# Minibinder design review: a bacterial Mrr domain protein

The target is a bacterial restriction endonuclease type IV Mrr domain-containing protein.

Target sequence: MLKAIEEKLGLRFVEGAKLPGIEVRPDGIDPEKQVVVEAYAHIGKLKGAQNHKVKADLLKLAYIEKKLGVGWRKIMCFGSSEAAAFLQGKSWAAEAARVFSIEVHVEPLSSEQSQSVKAAQKRQRMVNEA

Starting binder sequence: SEEEAKRERAKIQRMFAEGSRLEAEALRLLIEYKKTGDPRAARQLERVLEKHAKLIREAAKREAALQ

Computed backbone of the complex, before any changes:
């Protein structure tokens, strides 16, 4: 998903970048073009913990931008339009995204990527101890 | 048992409620930081976001174990 975003937007994410004075890390950052990205590959409707994760990602992006200064683009990128809809309606999270000027992008996953993501989501349900 | 699952679901819902409280606190701190530039608000916001991340990771693990 991050590679697809790089290609579509002409970005170059710096691997493992840490920001001075900031302990949180974004999923992607391009310092040259001043873009910071949080990506969320979940397939299907957001529920429970996924909703809370997305809300935290929004706040994280807004915080990082304030530290970096004006001119930075903030992007939440989703792997499905169903997930992105959470930030495009009338919820407080959607309003926050608009107030913080956070762009909402959808990079649809391929069939293979979708199966990989679904398999990973199913593996997270496995009990680590029997 | 059905009763054990019910208690676990109730615990998860309480964790989500705390998550919502932390989100509201983080939003308030972010607004404060935006208005004032106060480094104390920034440090508090980072602590709240970290506490929230740990809480939501644990809640997600418990929720997955029920399914």
């Amino acid at each position: 998903m991050l590679k697809a975003i790089e290609e579509k937007l002409g970005l170059r994410f710096v691997e493992g970048a840490k920001l001075p004075g900031i302990e949180v890390r974004p999923d992607g950052i391009d310092p040259e073009k001043q873009v910071v990205v949080e990506a969320y590959a979940h397939i299907g409707k957001l529920k429970g913990a996924q909703n809370h994760k997305v809300k935290a990602d929004l706040l994280k992006l807004a915080y990082i931008e304030k530290k970096l200064g004006v001119g930075w683009r903030k992007i939440m990128c989703f792997g499905s339009s169903e997930a992105a809809a959470f930030l495009q309606g009338k919820s407080w999270a959607a309003e926050a995204a608009r107030v913080f000027s956070i762009e909402v992008h959808v990079e649809p996953l391929s069939s293979e990527q979708s199966q990989s993501v679904k398999a990973a989501q199913k593996r997270q349900r496995m009990v680590n101890e029997a | 048992s059905e009763e054990e699952a019910k208690r676990e679901r109730a615990k998860i819902q309480r964790m989500f409620a705390e998550g919502s409280r932390l989100e509201a606190e983080a939003l308030r701190l972010l607004i404060e930081y935006k208005k004032t530039g106060d480094p104390r608000a920034a440090r508090q916001l980072e602590r709240v976001l970290e506490k929230h991340a740990k809480l939501i990771r644990e809640a997600a693990k418990r929720e997955a174990a029920l399914q």

All structures and effects described here are computed predictions, and none has been confirmed by experiment.

## The helix faces toward target Tyr63 and His52

The first mutant pairs Tyr33→Val in binder helix 1 with Glu46→Ile in helix 2, and predicted binding is much weaker. In the starting design, which remains the baseline, Tyr33 lies against target Tyr63, Lys66 and Lys67, while Glu46 hydrogen-bonds to that same tyrosine. The mutant cannot be placed reliably on the target. Valine lacks the ring's reach and isoleucine cannot make the hydrogen bond, so either could be responsible.

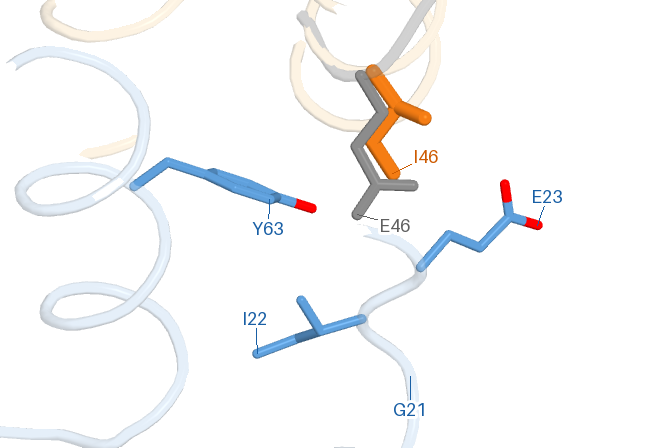
Glu46→Ile is overlaid on the baseline pose near target Gly21, Ile22, Glu23 and Tyr63, with the old side chain gray, the new one orange and target residues blue. Only one of the repeated predictions is pictured each time, with dashes for its possible hydrogen bonds; some don't hold up in repeat predictions, and the text doesn't count them.

Phe16→Leu, in helix 1, leaves predicted binding about the same and is not kept. Both side chains rest on target Gly48, Ala49 and His52, suggesting that a smaller hydrophobic group can cover this patch in the starting background.

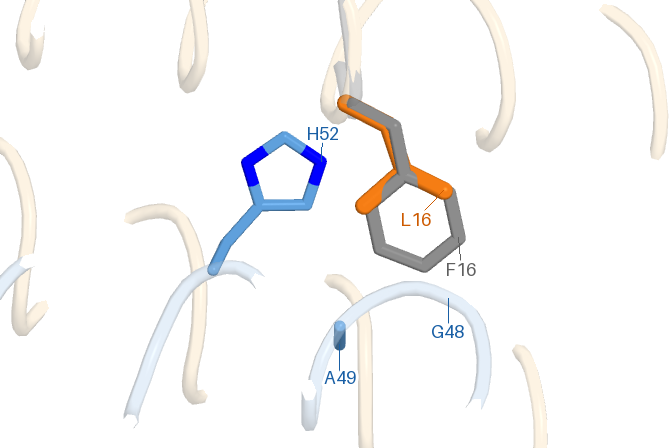
Phe16→Leu is shown with target Gly48, Ala49 and His52.

With Ala42→Val and Leu49→Asp, both in helix 2, predicted binding becomes far weaker. Baseline Ala42 sits against target Tyr63, and Leu49 grazes target Ala56, Leu59 and Lys60. The mutant's placement is uncertain. Branched valine may crowd the tyrosine, or aspartate may bring a charge into partly nonpolar surroundings.

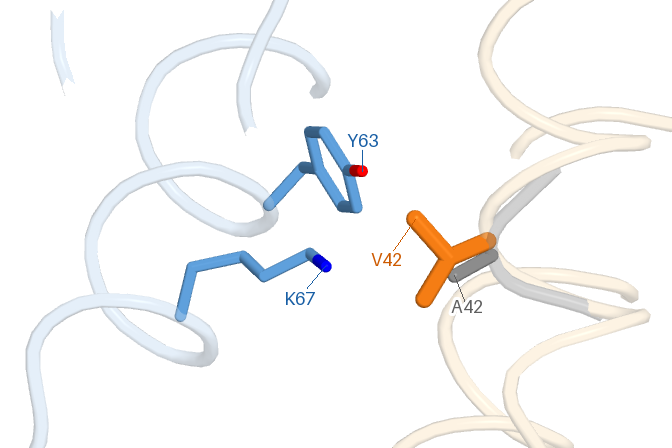
Ala42→Val is overlaid on the baseline pose beside target Tyr63 and Lys67.

Leu30→Met and Leu45→Met together give much weaker predicted binding. From helix 1, Leu30 nestles among target Ala62, Tyr63 and Phe100, while Leu45 meets that tyrosine from helix 2. No dependable arrangement emerges for the mutant. Methionine is hydrophobic too, but longer and more flexible, so shape probably matters at one or both positions.

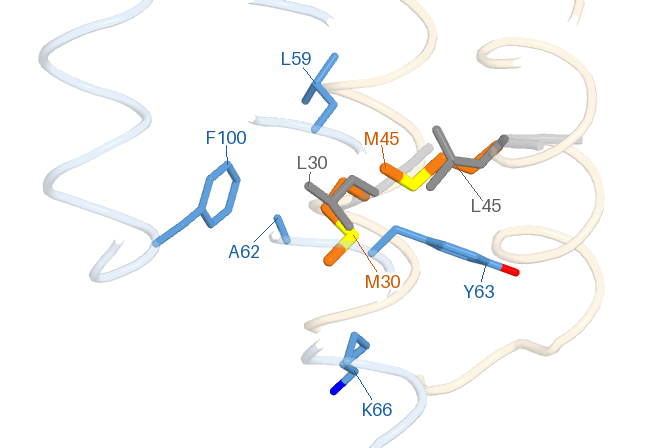
Leu30→Met and Leu45→Met appear with target Leu59, Ala62, Tyr63, Lys66 and Phe100.

The helix 1 mutations Phe16→Tyr and Gly19→Leu make predicted binding weaker. In the baseline, Phe16 covers target Gly48, Ala49 and His52, and Gly19, a turn along, just reaches that histidine. The new contacts cannot be trusted. The added hydroxyl may be awkward to bury, or leucine may take space the histidine needs.

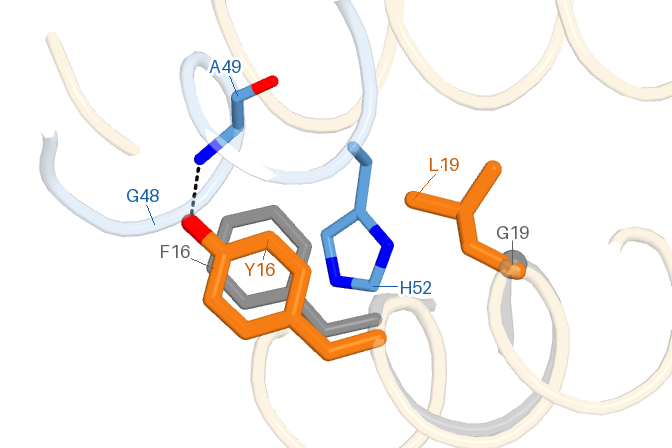
Phe16→Tyr and Gly19→Leu are drawn with target Gly48, Ala49 and His52.

For Leu30→Ser with Leu45→Lys, predicted binding is far weaker. The two leucines normally supply nonpolar surface around target Tyr63, and without them the binder has no well-defined position. A small polar residue and a charged one are plausibly poor partners for this patch, though their effects cannot be separated.

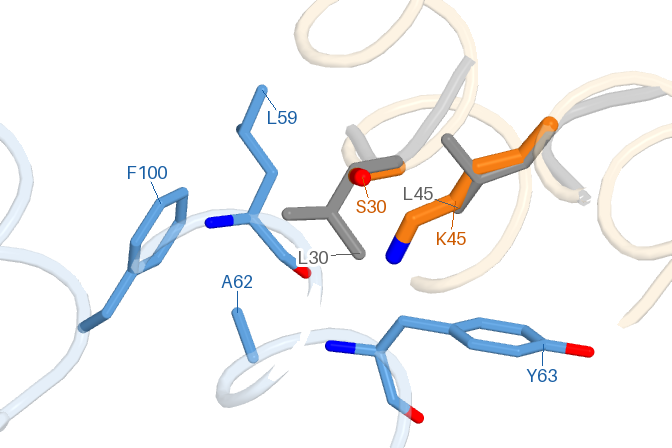
Leu30→Ser and Leu45→Lys are overlaid on the baseline pose with target Leu59, Ala62, Tyr63 and Phe100.

## The two ends of the interface

Glu63→Thr, late in binder helix 2, weakens predicted binding. The glutamate only brushes target Gly48 and Ala49, and the mutant's docking is uncertain, so contacts explain little. Threonine's lower preference for helices is one possible cause.

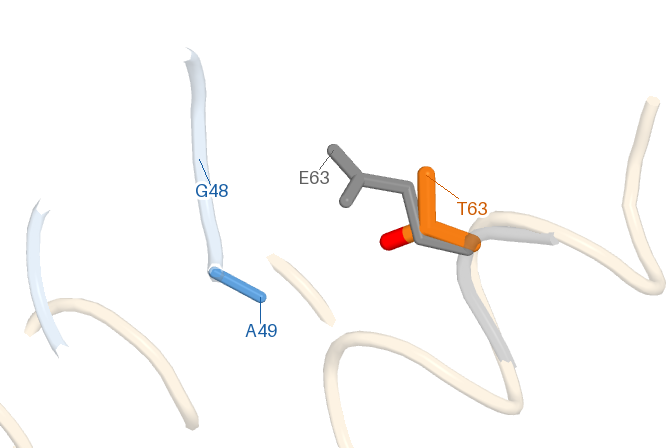
Glu63→Thr is overlaid on the baseline pose near target Gly48 and Ala49.

Combining Phe16→Leu with Lys34→Leu gives stronger predicted binding, and this mutant becomes the baseline. Leu16 keeps the phenylalanine's partners, and Leu34, near the end of helix 1, lies against target Lys66 as the lysine does. Elsewhere, binder Leu30 takes over contact with target Leu59 from Leu27, and binder Glu46 gains target Ile22 and Val24. Since Phe16→Leu alone changes little, Lys34→Leu is the likelier cause. It may remove repulsion between two lysines while preserving contact with the hydrocarbon stem of target Lys66.

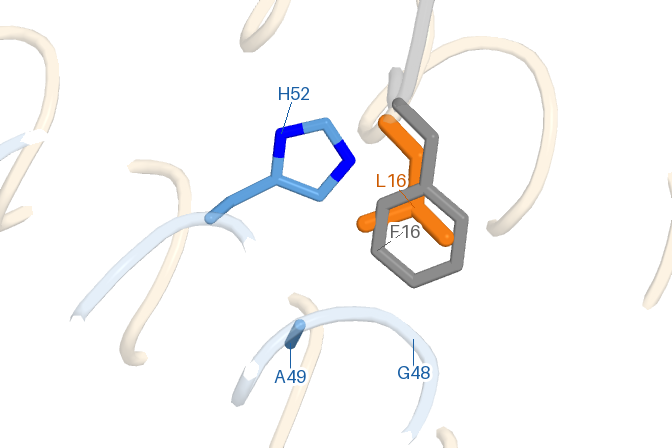
Phe16→Leu is seen against target Gly48, Ala49 and His52.

After Arg57→Tyr in helix 2, predicted binding is essentially unchanged. The arginine has no consistent partner on the target, whereas tyrosine hydrogen-bonds to target Gln124. Such a peripheral bond may offer little over bonding to water, and the baseline keeps Arg57.

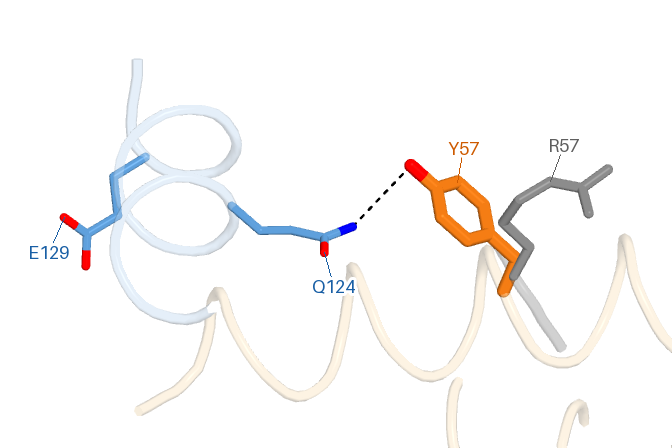
Arg57→Tyr is shown with target Gln124 and Glu129.

## Around target Ala49, His52 and Lys55

Gly19→Gln in helix 1 makes predicted binding much weaker. Glycine makes only glancing contact with target His52, and with glutamine the complex is no longer modelled with confidence. Together with the earlier mutant containing Leu19, this suggests that the helix passes too close to the histidine to admit a large side chain.

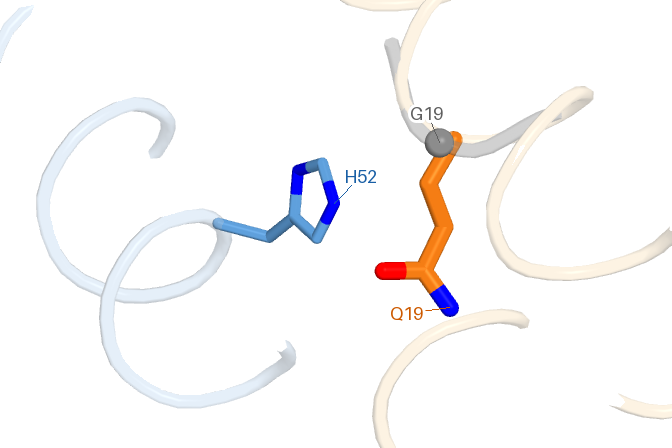
Gly19→Gln appears beside target His52.

The mutant carrying Leu16→Gln and Leu34→Pro has far weaker predicted binding. The baseline leucines touch the target at opposite ends of the site, Leu16 at Gly48, Ala49 and His52, and Leu34 at Lys66. Neither replacement can be located reliably. Glutamine makes a nonpolar contact polar, and proline interrupts helical backbone hydrogen bonding, so both are plausible liabilities.

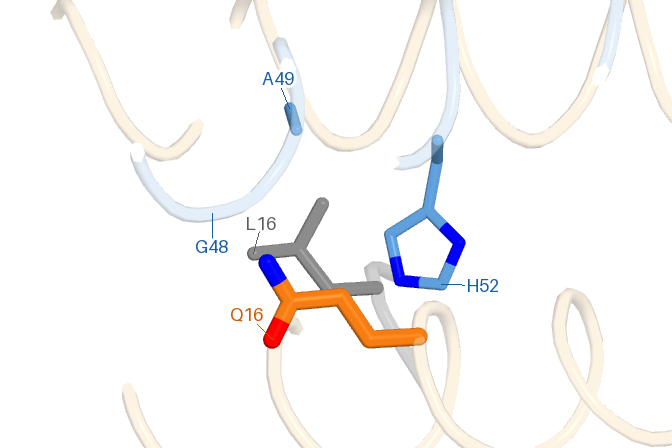
Leu16→Gln is drawn with target Gly48, Ala49 and His52.

Ala60→Val in helix 2 makes no appreciable difference to predicted binding and is not carried forward. Valine turns a marginal contact with target Ala49 into a fuller one, and a backbone hydrogen bond appears between binder Lys61 and target Asn128. There seems to be room for a slightly larger residue, but little reward for filling it.

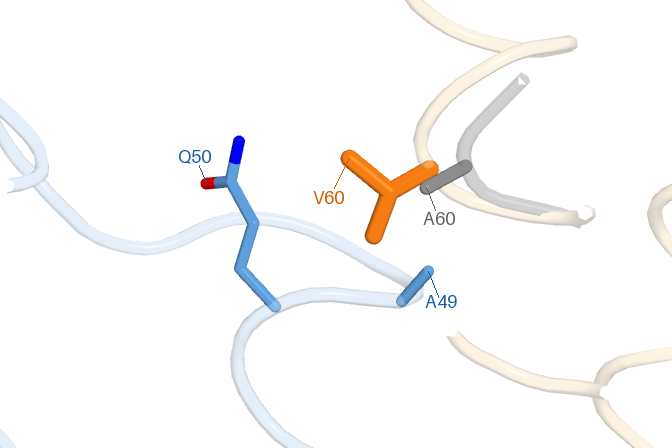
Ala60→Val is shown near target Ala49 and Gln50.

When binder Glu23→Asp accompanies Arg57→Glu, predicted binding is much weaker. From helix 1, Glu23 hydrogen-bonds to target His52 and lies along target Lys55, while Arg57 has no lasting contact. The mutant's binding mode is unresolved. Aspartate keeps the charge but may be too short for the hydrogen bond, although the charge reversal at position 57 could also contribute.

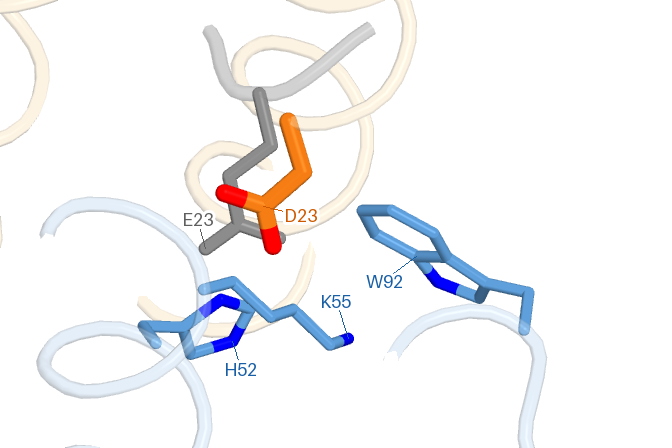
Binder Glu23→Asp appears with target His52, Lys55 and Trp92.

Leu16→Phe makes predicted binding much stronger, and the new baseline carries Phe16 with Leu34. The ring meets the same target residues as leucine: Gly48, Ala49 and His52. Binder Leu27 regains target Leu59, while binder Ile56 loses target Lys53 and binder Glu63 loses a hydrogen bond to the backbone of target Ala49. A flat ring may cover these small residues and the histidine more fully. Yet the two side chains perform alike when position 34 is lysine, and the contacts do not explain this dependence on background.

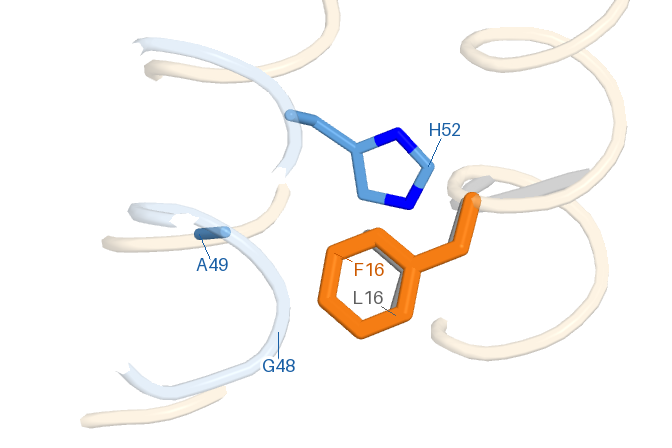
Leu16→Phe is shown against target Gly48, Ala49 and His52.

Binder His52→Tyr with Ala60→Leu, both in helix 2, yields far weaker predicted binding. The binder's histidine rests on the target's own His52 and Ala56, and Ala60 skims target Ala49. No trustworthy geometry is available for the mutant. Both mutations add bulk facing the same target helix, so crowding at either position is a reasonable inference.

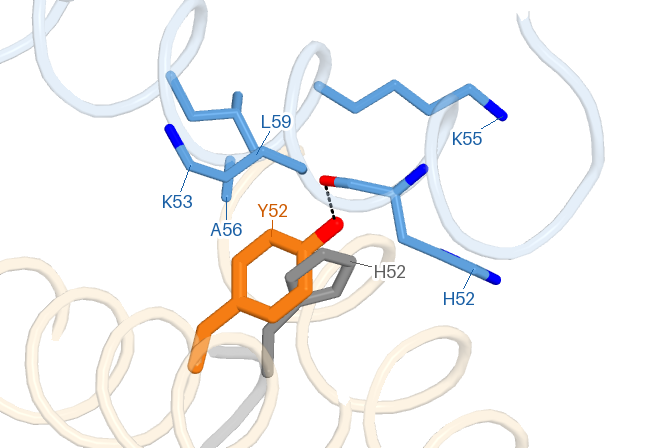
Binder His52→Tyr is drawn with target His52, Lys53, Lys55, Ala56 and Leu59.

## The central contacts and the polar rim

Leu27→Gln and Glu46→Phe together leave predicted binding much weaker. In the baseline, Leu27 of helix 1 meets target Leu59. Glu46 lies against target Ile22, Glu23 and Tyr63, hydrogen-bonding to the tyrosine and to the backbone of target Glu23. How the mutant would sit is unclear. Glutamine may spoil a hydrophobic contact, while phenylalanine brings a bulky ring that cannot replace those hydrogen bonds.

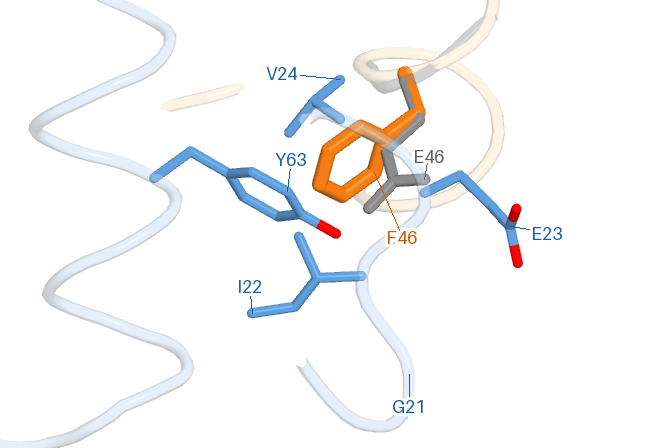
Glu46→Phe is overlaid on the baseline pose with target Gly21, Ile22, Glu23, Val24 and Tyr63.

With Gln67→Asp at the binder's C terminus, predicted binding holds about level. Glutamine lightly touches target Lys47 and Glu129, and aspartate forms a salt bridge with that lysine. An ion pair on a potentially mobile chain end may be worth little, and the mutation is not retained.

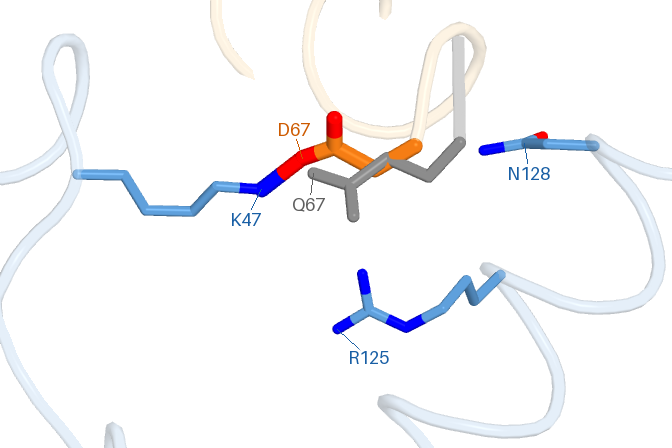
Gln67→Asp is shown with target Lys47, Arg125 and Asn128.

Pro39→Glu and Glu50→Met, both in helix 2, strengthen predicted binding and enter the baseline. Neither original residue contacts the target consistently. Glu39 now forms a salt bridge with target Lys67, and Met50 just reaches target Glu23 and Val24. The gain could come from the new ion pair, from removing a negative charge near the target's glutamate, or from both, since neither mutation is tested alone.

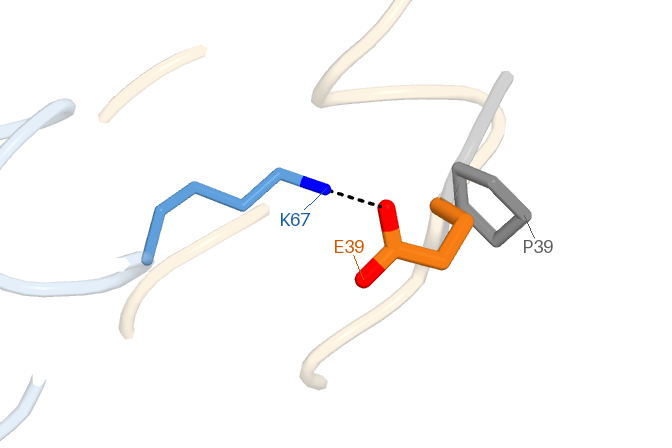
Pro39→Glu appears beside target Lys67.

For binder Glu23→Asn combined with Ala60→Tyr, predicted binding is far weaker. Asparagine loses the hydrogen bond to target His52 and only skirts target His52, Lys55, Ala56 and Leu59. Where alanine hardly reaches the target, Tyr60 presses against its Ala49 and Gln50 and hydrogen-bonds to their backbone. Binder Glu46 also gains a bond to the backbone of target Val24. However, binder Phe16 loses target Gly48 and His52, and binder His52 loses target Ala56. The added contacts apparently cannot offset the loosening around the target's histidine, which either mutation might cause.

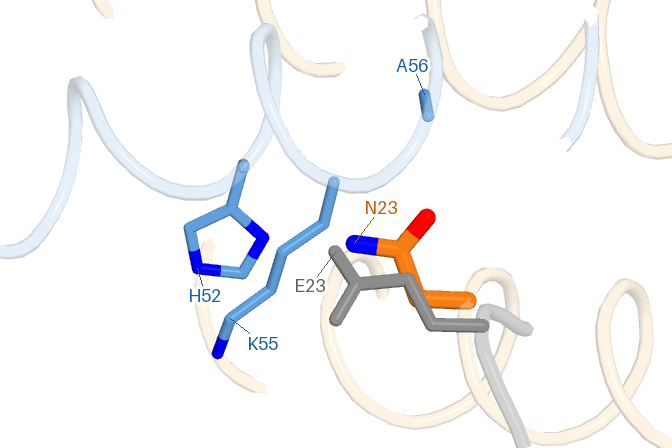
Binder Glu23→Asn is drawn with target His52, Lys55 and Ala56.

## The interface as a whole

The best design of the series differs from the start by Lys34→Leu, Pro39→Glu and Glu50→Met. Its predicted binding is much stronger than the starting design's, and its interface is modelled with confidence.

Final binder sequence: SEEEAKRERAKIQRMFAEGSRLEAEALRLLIEYLKTGDERAARQLERVLMKHAKLIREAAKREAALQ

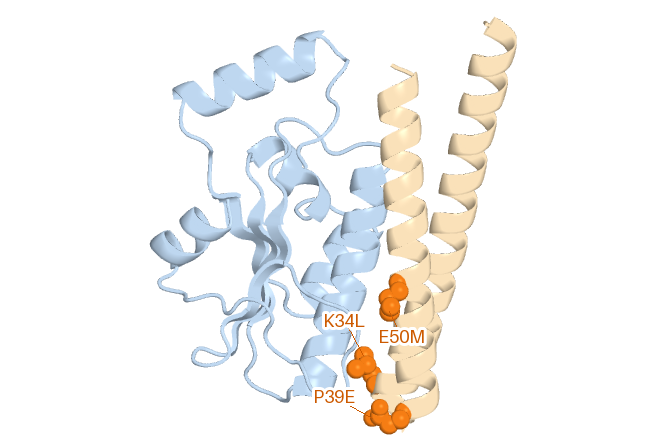
The final complex is shown with the target pale blue, the binder pale orange and the side chains that differ from the start as orange spheres.

The predictions favor two binder helices that closely surround target Tyr63, using Leu30, Tyr33, a small Ala42 and Leu45. The hydrophobic surface continues through Leu27, against target Leu59 and Trp92, and Leu49, against target Val24 and Lys60. Around target Ala49 and His52, the favored binder residues are an aromatic Phe16, at least alongside Leu34, with His52, Ile56 and a minimal Gly19.

Polar contacts come from full-length binder glutamates: Glu23 reaches target His52 and Lys55, and Glu46 links target Tyr63 to the nearby target loop. Most of these central positions are changed only in pairs, and Ile56 is never varied, so their individual requirements remain inferences. At the edge, the predictions favor leucine over lysine at position 34, facing target Lys66, and an acidic residue at 39, facing target Lys67, together with methionine at 50.

The same predictions argue against large side chains at binder position 19 and, less directly, against polar replacements for the central leucines, nonpolar residues at 46, shorter ones at 23, proline at 34, added bulk at 42 or 52, and residues larger than valine at 60. Extra peripheral contacts from positions 57, 60 and 67 bring no evident gain in predicted binding, so the fit around target His52 and Tyr63 takes priority.